# Substitutions in a minibinder for a *Bosea* plasmid stabilization protein

The most distinctive residue of this site was a loop arginine, the first of three in a row, which the starting binder approached from several sides. The target was a plasmid stabilization protein from *Bosea*, and the binder a minibinder of 89 residues. Everything reported here, structures and outcomes alike, was computed by a structure prediction model; none of it has been tested at the bench.

Target: MRRFDLVFLPEARDDLDSLYAWIADQSGERVADHFIARLRSFCFNLTFAPERGQRRDELLPGLRLIGCRRRATIAFTIRRDAVVILRIAYRGRDVDALFAPAARP

Starting binder: GPINYNLELNEELGTLVIQADPDEPPDPNAPDVIVIIWEDGKFYVKVSGEPEPKEFKSFEELEKYLKKFKKMLSKNGVYEKVIEILRKQ

Predicted structure:
Amino acid sequence: MRRFDLVFLPEARDDLDSLYAWIADQSGERVADHFIARLRSFCFNLTFAPERGQRRDELLPGLRLIGCRRRATIAFTIRRDAVVILRIAYRGRDVDALFAPAARP
Amino acid sequence: GPINYNLELNEELGTLVIQADPDEPPDPNAPDVIVIIWEDGKFYVKVSGEPEPKEFKSFEELEKYLKKFKKMLSKNGVYEKVIEILRKQ
């Protein structure tokens, strides 16, 4: 049984929108829809066993990175009773740069 | 065809994660991840893309269900490793 809520922060929602737009432009809306749905389902599945991925506490305390196929890296944390998706980095993006001190909002 | 899956076992939490290797290309017919959870002889299986976990009251029932993944998990003995791990729980 699932024990954690799933939360996408505004920047992660923006990342998903950007990824959708890029894939839709390259491969059509059907392909983009399927890809985003699978990515959201992958994120939802984290709530059943959230202690996964690579710990990167040096970038942000509690940060975890986990790859979803060749297309995305998901940055998330575990807070109380929620898995919080911070960023979704498309293939070829420098994930470390997203959390560097100079890049933080 | 079958793709590479990685296994992550956490006996303290009673979980086994079967995740498609991040280097595998997208495959609409292969789940991205399967999470198996056990406690007190019961098992729960959550397959990515399916909204709800399935409950199994014994390893025997779980093994029958998992046979449908045998071909998909056939590379590098992954299916056999999964069954071996779960039988011990």

That arginine was the target's R69. In the starting model the binder's D32 formed a salt bridge with R69 and R38, while P25, A30 and P31 reached R69 through backbone hydrogen bonds. Elsewhere, the binder's V17 packed against R52, Q19 and V33 lay on F42, and K46 rested on F44 and F48. Each step below was compared with the baseline, the best design up to that point.

## 1. D23P

The binder's D23, in a loop, made a backbone hydrogen bond to the target's R70. The substitution D23P changed that residue to proline. According to the prediction, D23P made the binder worse at holding the target, and the baseline stayed as it was. The model gave no reliable placement for P23. Proline's restricted backbone may have been unsuited to this position.

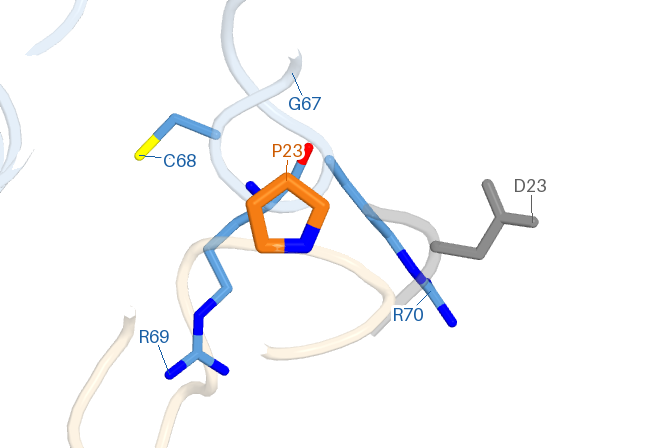
D23P laid onto the earlier design's pose, with the old side chain in gray, the new one in orange and the target's G67, C68, R69 and R70 in blue. Here and below, any dashes link polar atoms that lie close in one sampled model; the text goes by what most predictions agree on, which may be fewer bonds.

## 2. P22K, V47M and P51D

Three substitutions were made together. The binder's P22 shared a backbone hydrogen bond with the target's R70; V47, on a strand, was only marginally near N45, and P51 likewise near F44. Given P22K, V47M and P51D, the model would have expected diminished binding, so the baseline was kept. No dependable interface was modelled. K22 may have been repelled by the nearby arginines, but the three effects could not be separated here.

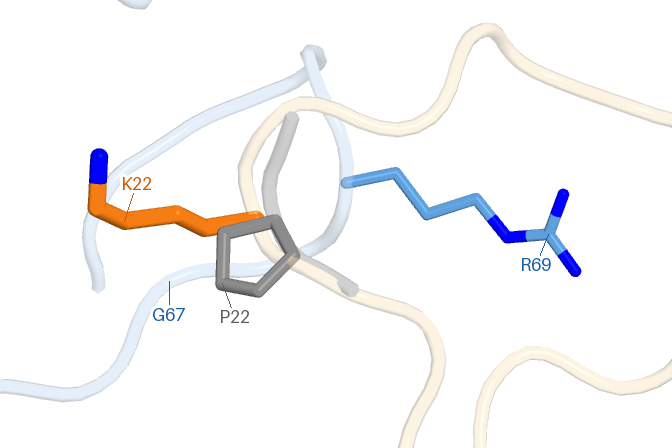
P22K in close-up, with the target's G67 and R69.

## 3. I3L

The binder's I3, in a loop near its start, had only slight contact with the target's R69. I3L exchanged one apolar side chain for another of the same size. With I3L applied, binding was presumably reduced, and the baseline was retained. L3 had no trustworthy position in the model. The contacts did not explain the result.

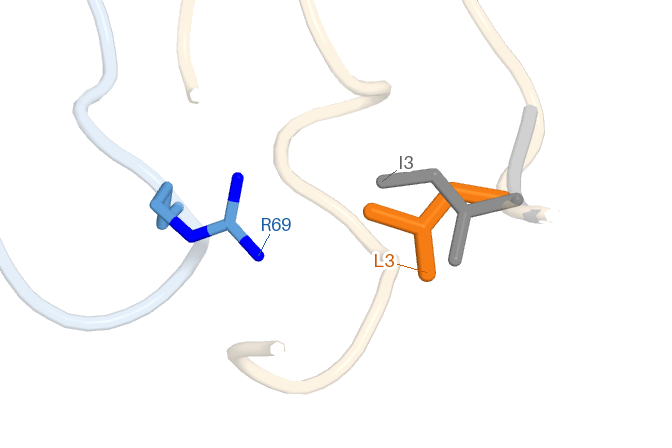
I3L in close-up, with the target's R69.

## 4. V17G

The binder's V17, on strand 2, packed against the target's R52. V17G removed its side chain. The computed affinity flag for V17G pointed down, and V17 remained in the baseline. The variant's interface could not be placed with confidence. Glycine has no side chain to lay against R52, which probably contributed.

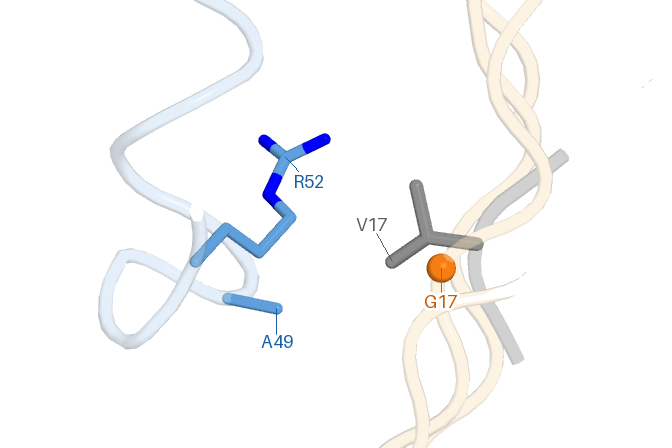
V17G in close-up, with the target's A49 and R52.

## 5. P25K

The binder's P25, in a loop, packed on the target's R70 and made a backbone hydrogen bond to R69. P25K introduced a long, positively charged side chain. Grafting P25K onto the baseline was predicted to loosen its grip on the target, and the substitution was dropped. K25 was not reliably positioned. Repulsion between like charges is a plausible reason, since lysine would have faced arginines.

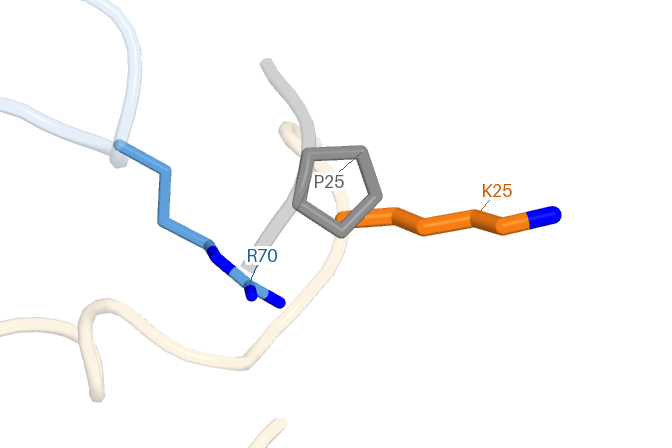
P25K in close-up, with the target's R70.

## 6. E8K, Q19Y and E24V

The binder's Q19, on strand 2, packed on the target's F42 and I66, and its side chain hydrogen-bonded to the backbone of G67. E8 lay at the margin of E51 and R52, and E24 at that of R69 and R70. E8K, Q19Y and E24V were applied together. The computed result for the trio was weaker binding to the target, and the baseline was unchanged. No new contacts could be assigned with confidence. Two of the substitutions removed negative charge near arginines, which may have mattered, though no single one could be blamed.

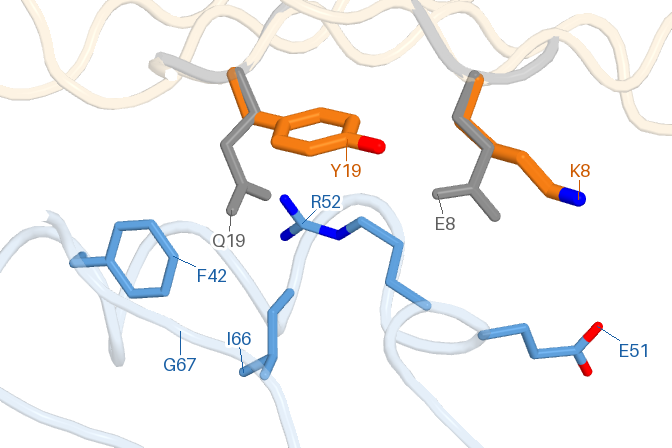
Q19Y and E8K laid onto the earlier design's pose, with the target's F42, E51, R52, I66 and G67.

## 7. Q19R

Here Q19 was changed alone, from the same starting contacts with the target's F42, I66 and G67. According to the prediction, Q19R made the binder worse at holding the target, and Q19 was kept. R19 had no dependable placement. Arginine, like the tyrosine tried before it, is larger than glutamine, so the position may have had little room for extra bulk.

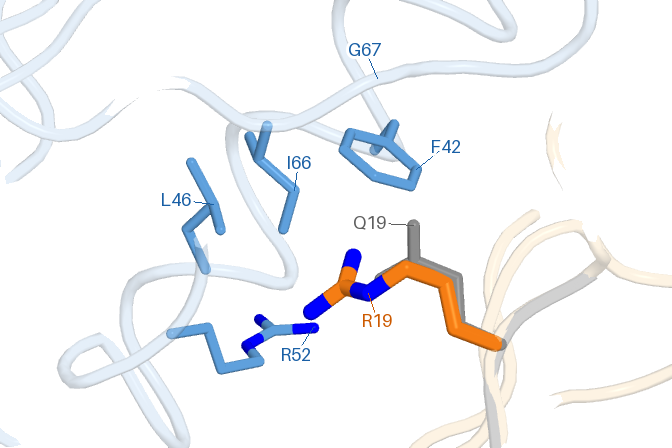
Q19R laid onto the earlier design's pose, with the target's F42, L46, R52, I66 and G67.

## 8. I37R

The binder's I37, on strand 3, lay at the edge of the target's F48. I37R replaced an apolar side chain with a charged one. Given I37R, the model would have expected diminished binding, and the baseline stood. The new side chain could not be located with confidence. A charge probably suited the apolar surroundings of F48 poorly.

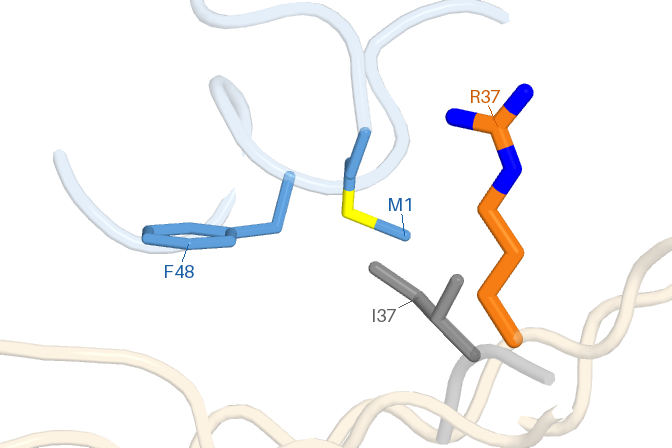
I37R in close-up, with the target's M1 and F48.

## 9. E24F, G49V and P51S

The binder's G49, in a loop, made a backbone hydrogen bond to the target's S41. E24 had slight contact with R69 and R70, and P51 with F44. E24F, G49V and P51S were introduced together. With all three applied, binding was presumably reduced, and none was carried forward. The model settled on no reliable interface. Losing the negative charge of E24 near two arginines may have contributed, but the substitutions were not tested apart.

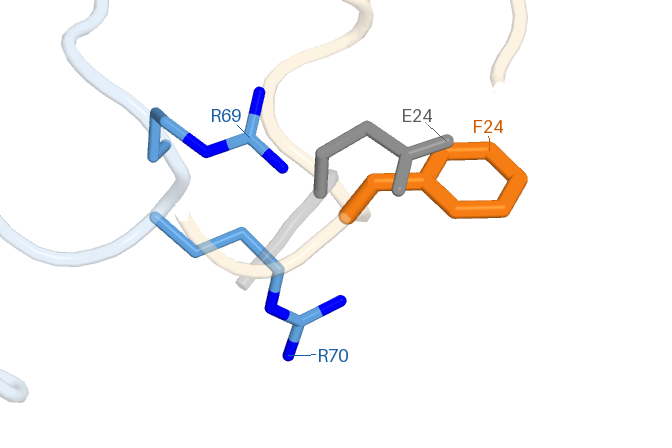
E24F in close-up, with the target's R69 and R70.

## 10. V17W, E24Q and A30Y

The binder's A30, in a loop, made backbone hydrogen bonds to the target's R38 and R69. V17 packed on R52, and E24 lay loosely by R69 and R70. The substitutions were V17W, E24Q and A30Y. The computed affinity flag for the set pointed down, leaving the baseline in place. None of the new side chains was placed dependably. Tryptophan and tyrosine are much bulkier than the residues they replaced, and crowding is one possible reason.

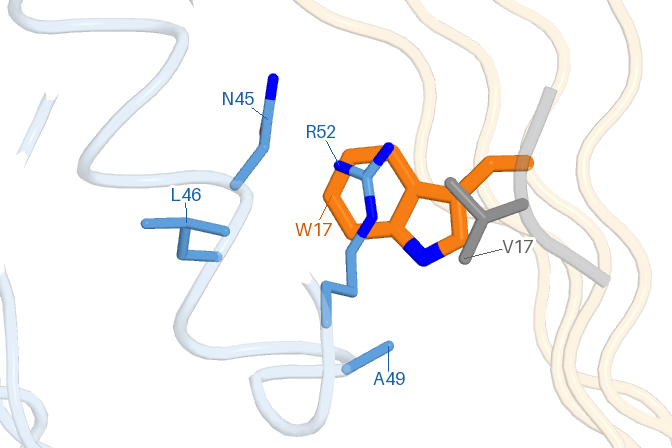
V17W in close-up, with the target's N45, L46, A49 and R52.

## 11. V47M

V47M, part of an earlier trio, was now applied alone. The binder's V47 had at most marginal contact with the target's N45. Grafting V47M onto the baseline was predicted to loosen its grip on the target, so V47 stayed. M47 had no confident position. With so little contact to lose, the interface did not explain the result.

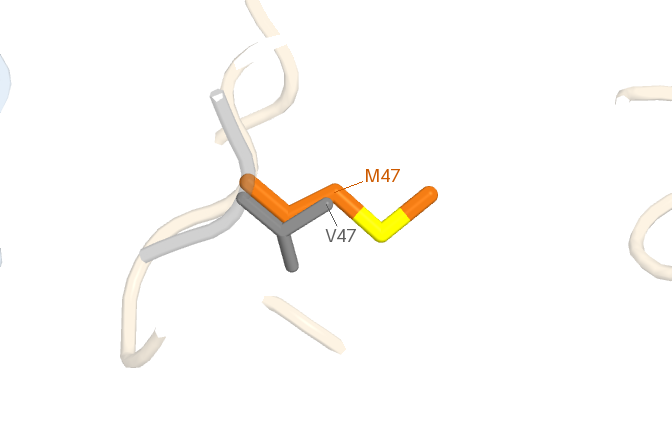
V47M in close-up, with no target residue close enough to be drawn.

## 12. D23H

The binder's D23 was revisited, its backbone still hydrogen-bonded to the target's R70. D23H put histidine there. The computed result for D23H was tighter binding to the target, and H23 was carried into the baseline. The backbone hydrogen bond to R70 persisted, while P53 lost its packing on F48. These contacts did not account for the gain, although they did show that the backbone link did not depend on aspartate.

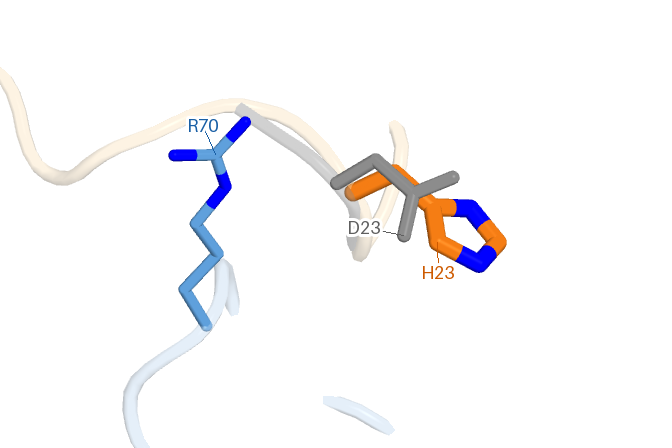
D23H in close-up, with the target's R70.

## 13. A20P, P31I and V33D

In the new baseline, the binder's A20 packed on the target's R69, P31 made a backbone hydrogen bond to R69, and V33 packed on N45. A20P, P31I and V33D were made together. According to the prediction, the set made the binder better at holding the target, and all three were carried forward.

D33 now formed a salt bridge with R52, hydrogen bonds to N45 from both side chain and backbone, and packing on F42 and N45. P20 and I31 had no steady contact with the target. L13 gained packing on E51, P28 a backbone hydrogen bond to R38, and D32 packing on R69. In exchange, Q19 lost its contacts with F42 and G67, and P22 its packing on G67. The negative charge of D33 beside R52 was the likeliest contributor, but the substitutions were not isolated.

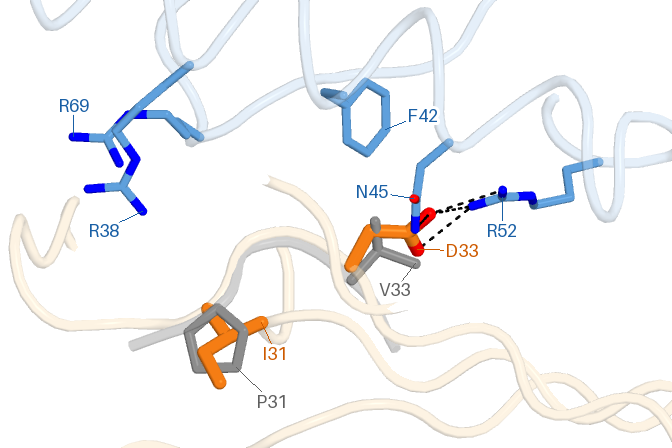
V33D and P31I in close-up, with the target's R38, F42, N45, R52 and R69.

## 14. P26D

The binder's P26, in a loop, packed on the target's R70 and R71. P26D was the only change. Given P26D, the model would have expected greatly improved binding, and D26 joined the baseline. It formed salt bridges with R69 and R71 and still packed on R71. Elsewhere, P20 packed on R69, E39 on M1, and S48 made a backbone hydrogen bond to N45. A negative charge placed among arginines probably explained much of the gain.

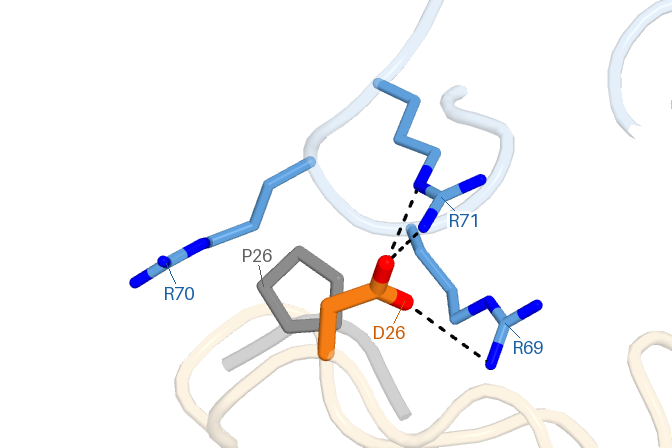
P26D in close-up, with the target's R69, R70 and R71.

## 15. D33T, E39F and Y44W

The binder's D33 held the target's R52 and N45 as described above. E39, on strand 3, packed on M1 and hydrogen-bonded to its backbone through the side chain, and Y44, on strand 4, also packed on M1. The substitutions were D33T, E39F and Y44W. With them applied, binding was presumably much reduced, and the baseline was kept. No reliable interface remained in the model. Threonine and phenylalanine carry no charge, so the salt bridge from position 33 could not have formed; how much each substitution cost was unresolved.

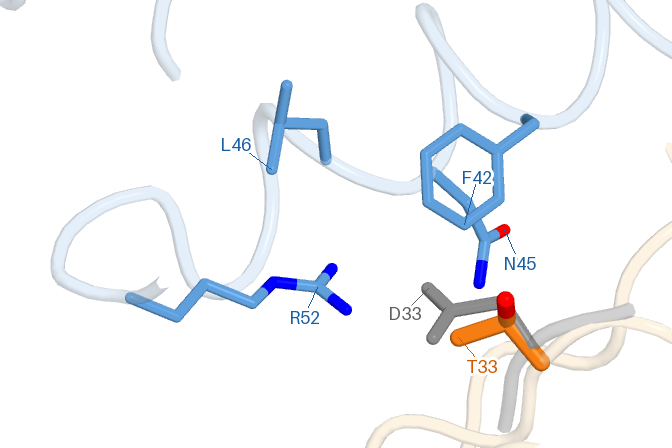
D33T laid onto the earlier design's pose, with the target's F42, N45, L46 and R52.

## 16. K46R

The binder's K46, on strand 4, packed on the target's F44 and F48 and hydrogen-bonded to N45 through both backbone and side chain. K46R kept the positive charge. The computed affinity flag for K46R pointed sharply down, and K46 was retained. R46 still packed on F44 and F48, added packing on N45 and kept its side-chain hydrogen bond, but lost the backbone one. D33 also lost its backbone hydrogen bond to N45, L13 its packing on E51, and T15 its packing on A49; G49 regained a backbone hydrogen bond to S41. Arginine's larger head group may have disturbed the neighbouring contacts, though these losses only partly explained so large a drop.

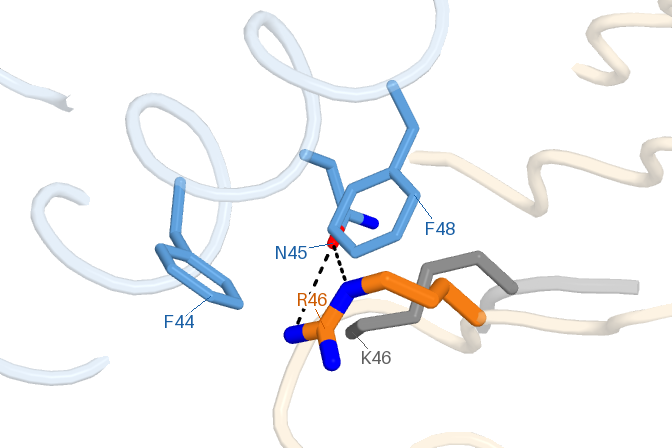
K46R in close-up, with the target's F44, N45 and F48.

## 17. A30K, Y44L and K46E

The binder's A30 made a backbone hydrogen bond to the target's R38, Y44 packed on M1, and K46 held F44, N45 and F48. A30K, Y44L and K46E were applied together. Grafting them onto the baseline was predicted to loosen its grip on the target severely, and none was kept. The model offered no dependable interface. A30K brought positive charge towards R38, a plausible source of repulsion, but the three contributions remained entangled.

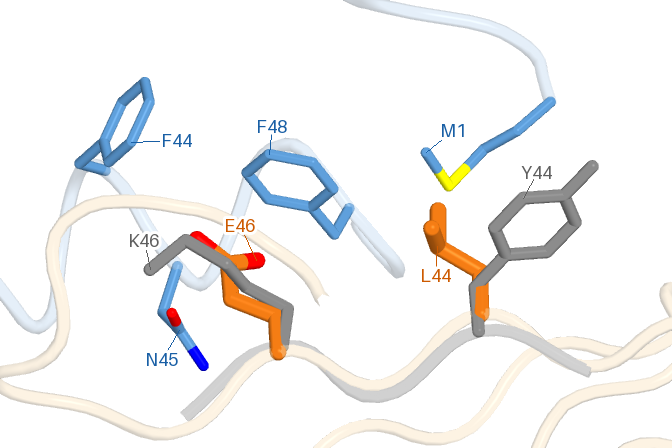
K46E and Y44L laid onto the earlier design's pose, with the target's M1, F44, N45 and F48.

## The final design and what the target wants

The best design overall was the one reached with P26D, which also carried D23H, A20P, P31I and V33D. Its predicted binding was far better than that of the starting binder.

Final binder: GPINYNLELNEELGTLVIQPDPHEPDDPNAIDDIVIIWEDGKFYVKVSGEPEPKEFKSFEELEKYLKKFKKMLSKNGVYEKVIEILRKQ

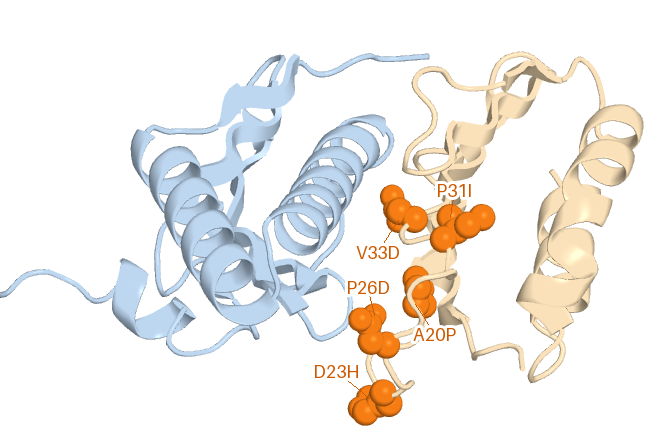
The whole final complex, with the target in pale blue, the binder in pale orange and the side chains that differ from the start as orange spheres.

The predictions favored acidic side chains facing the target's arginines. D26 met R69 and R71, D32 met R38 and R69, and D33 met R52 and N45. Only P26D was isolated; support for D33 came from sets of substitutions, and D32 was never varied. Added positive charge near the arginine loop was best avoided: P25K failed alone, and P22K and A30K failed in company.

Around the target's M1, F44 and F48, the predictions favored apolar residues at 35 and 37, with I37R disfavored, and lysine at 46, where even arginine scored far worse. Position 17 appeared to want a side chain of moderate size on R52, since glycine failed alone and tryptophan failed within a set. E39 and Y44 both touched M1 and were best left alone, though their replacements were never tested singly.

Position 23 tolerated histidine but not proline, for reasons the contacts left open. Q19 resisted both larger replacements in the starting design, yet its contacts with F42 and G67 were later lost without a predicted penalty overall. Good contacts at one position were therefore no guarantee that it carried the interface.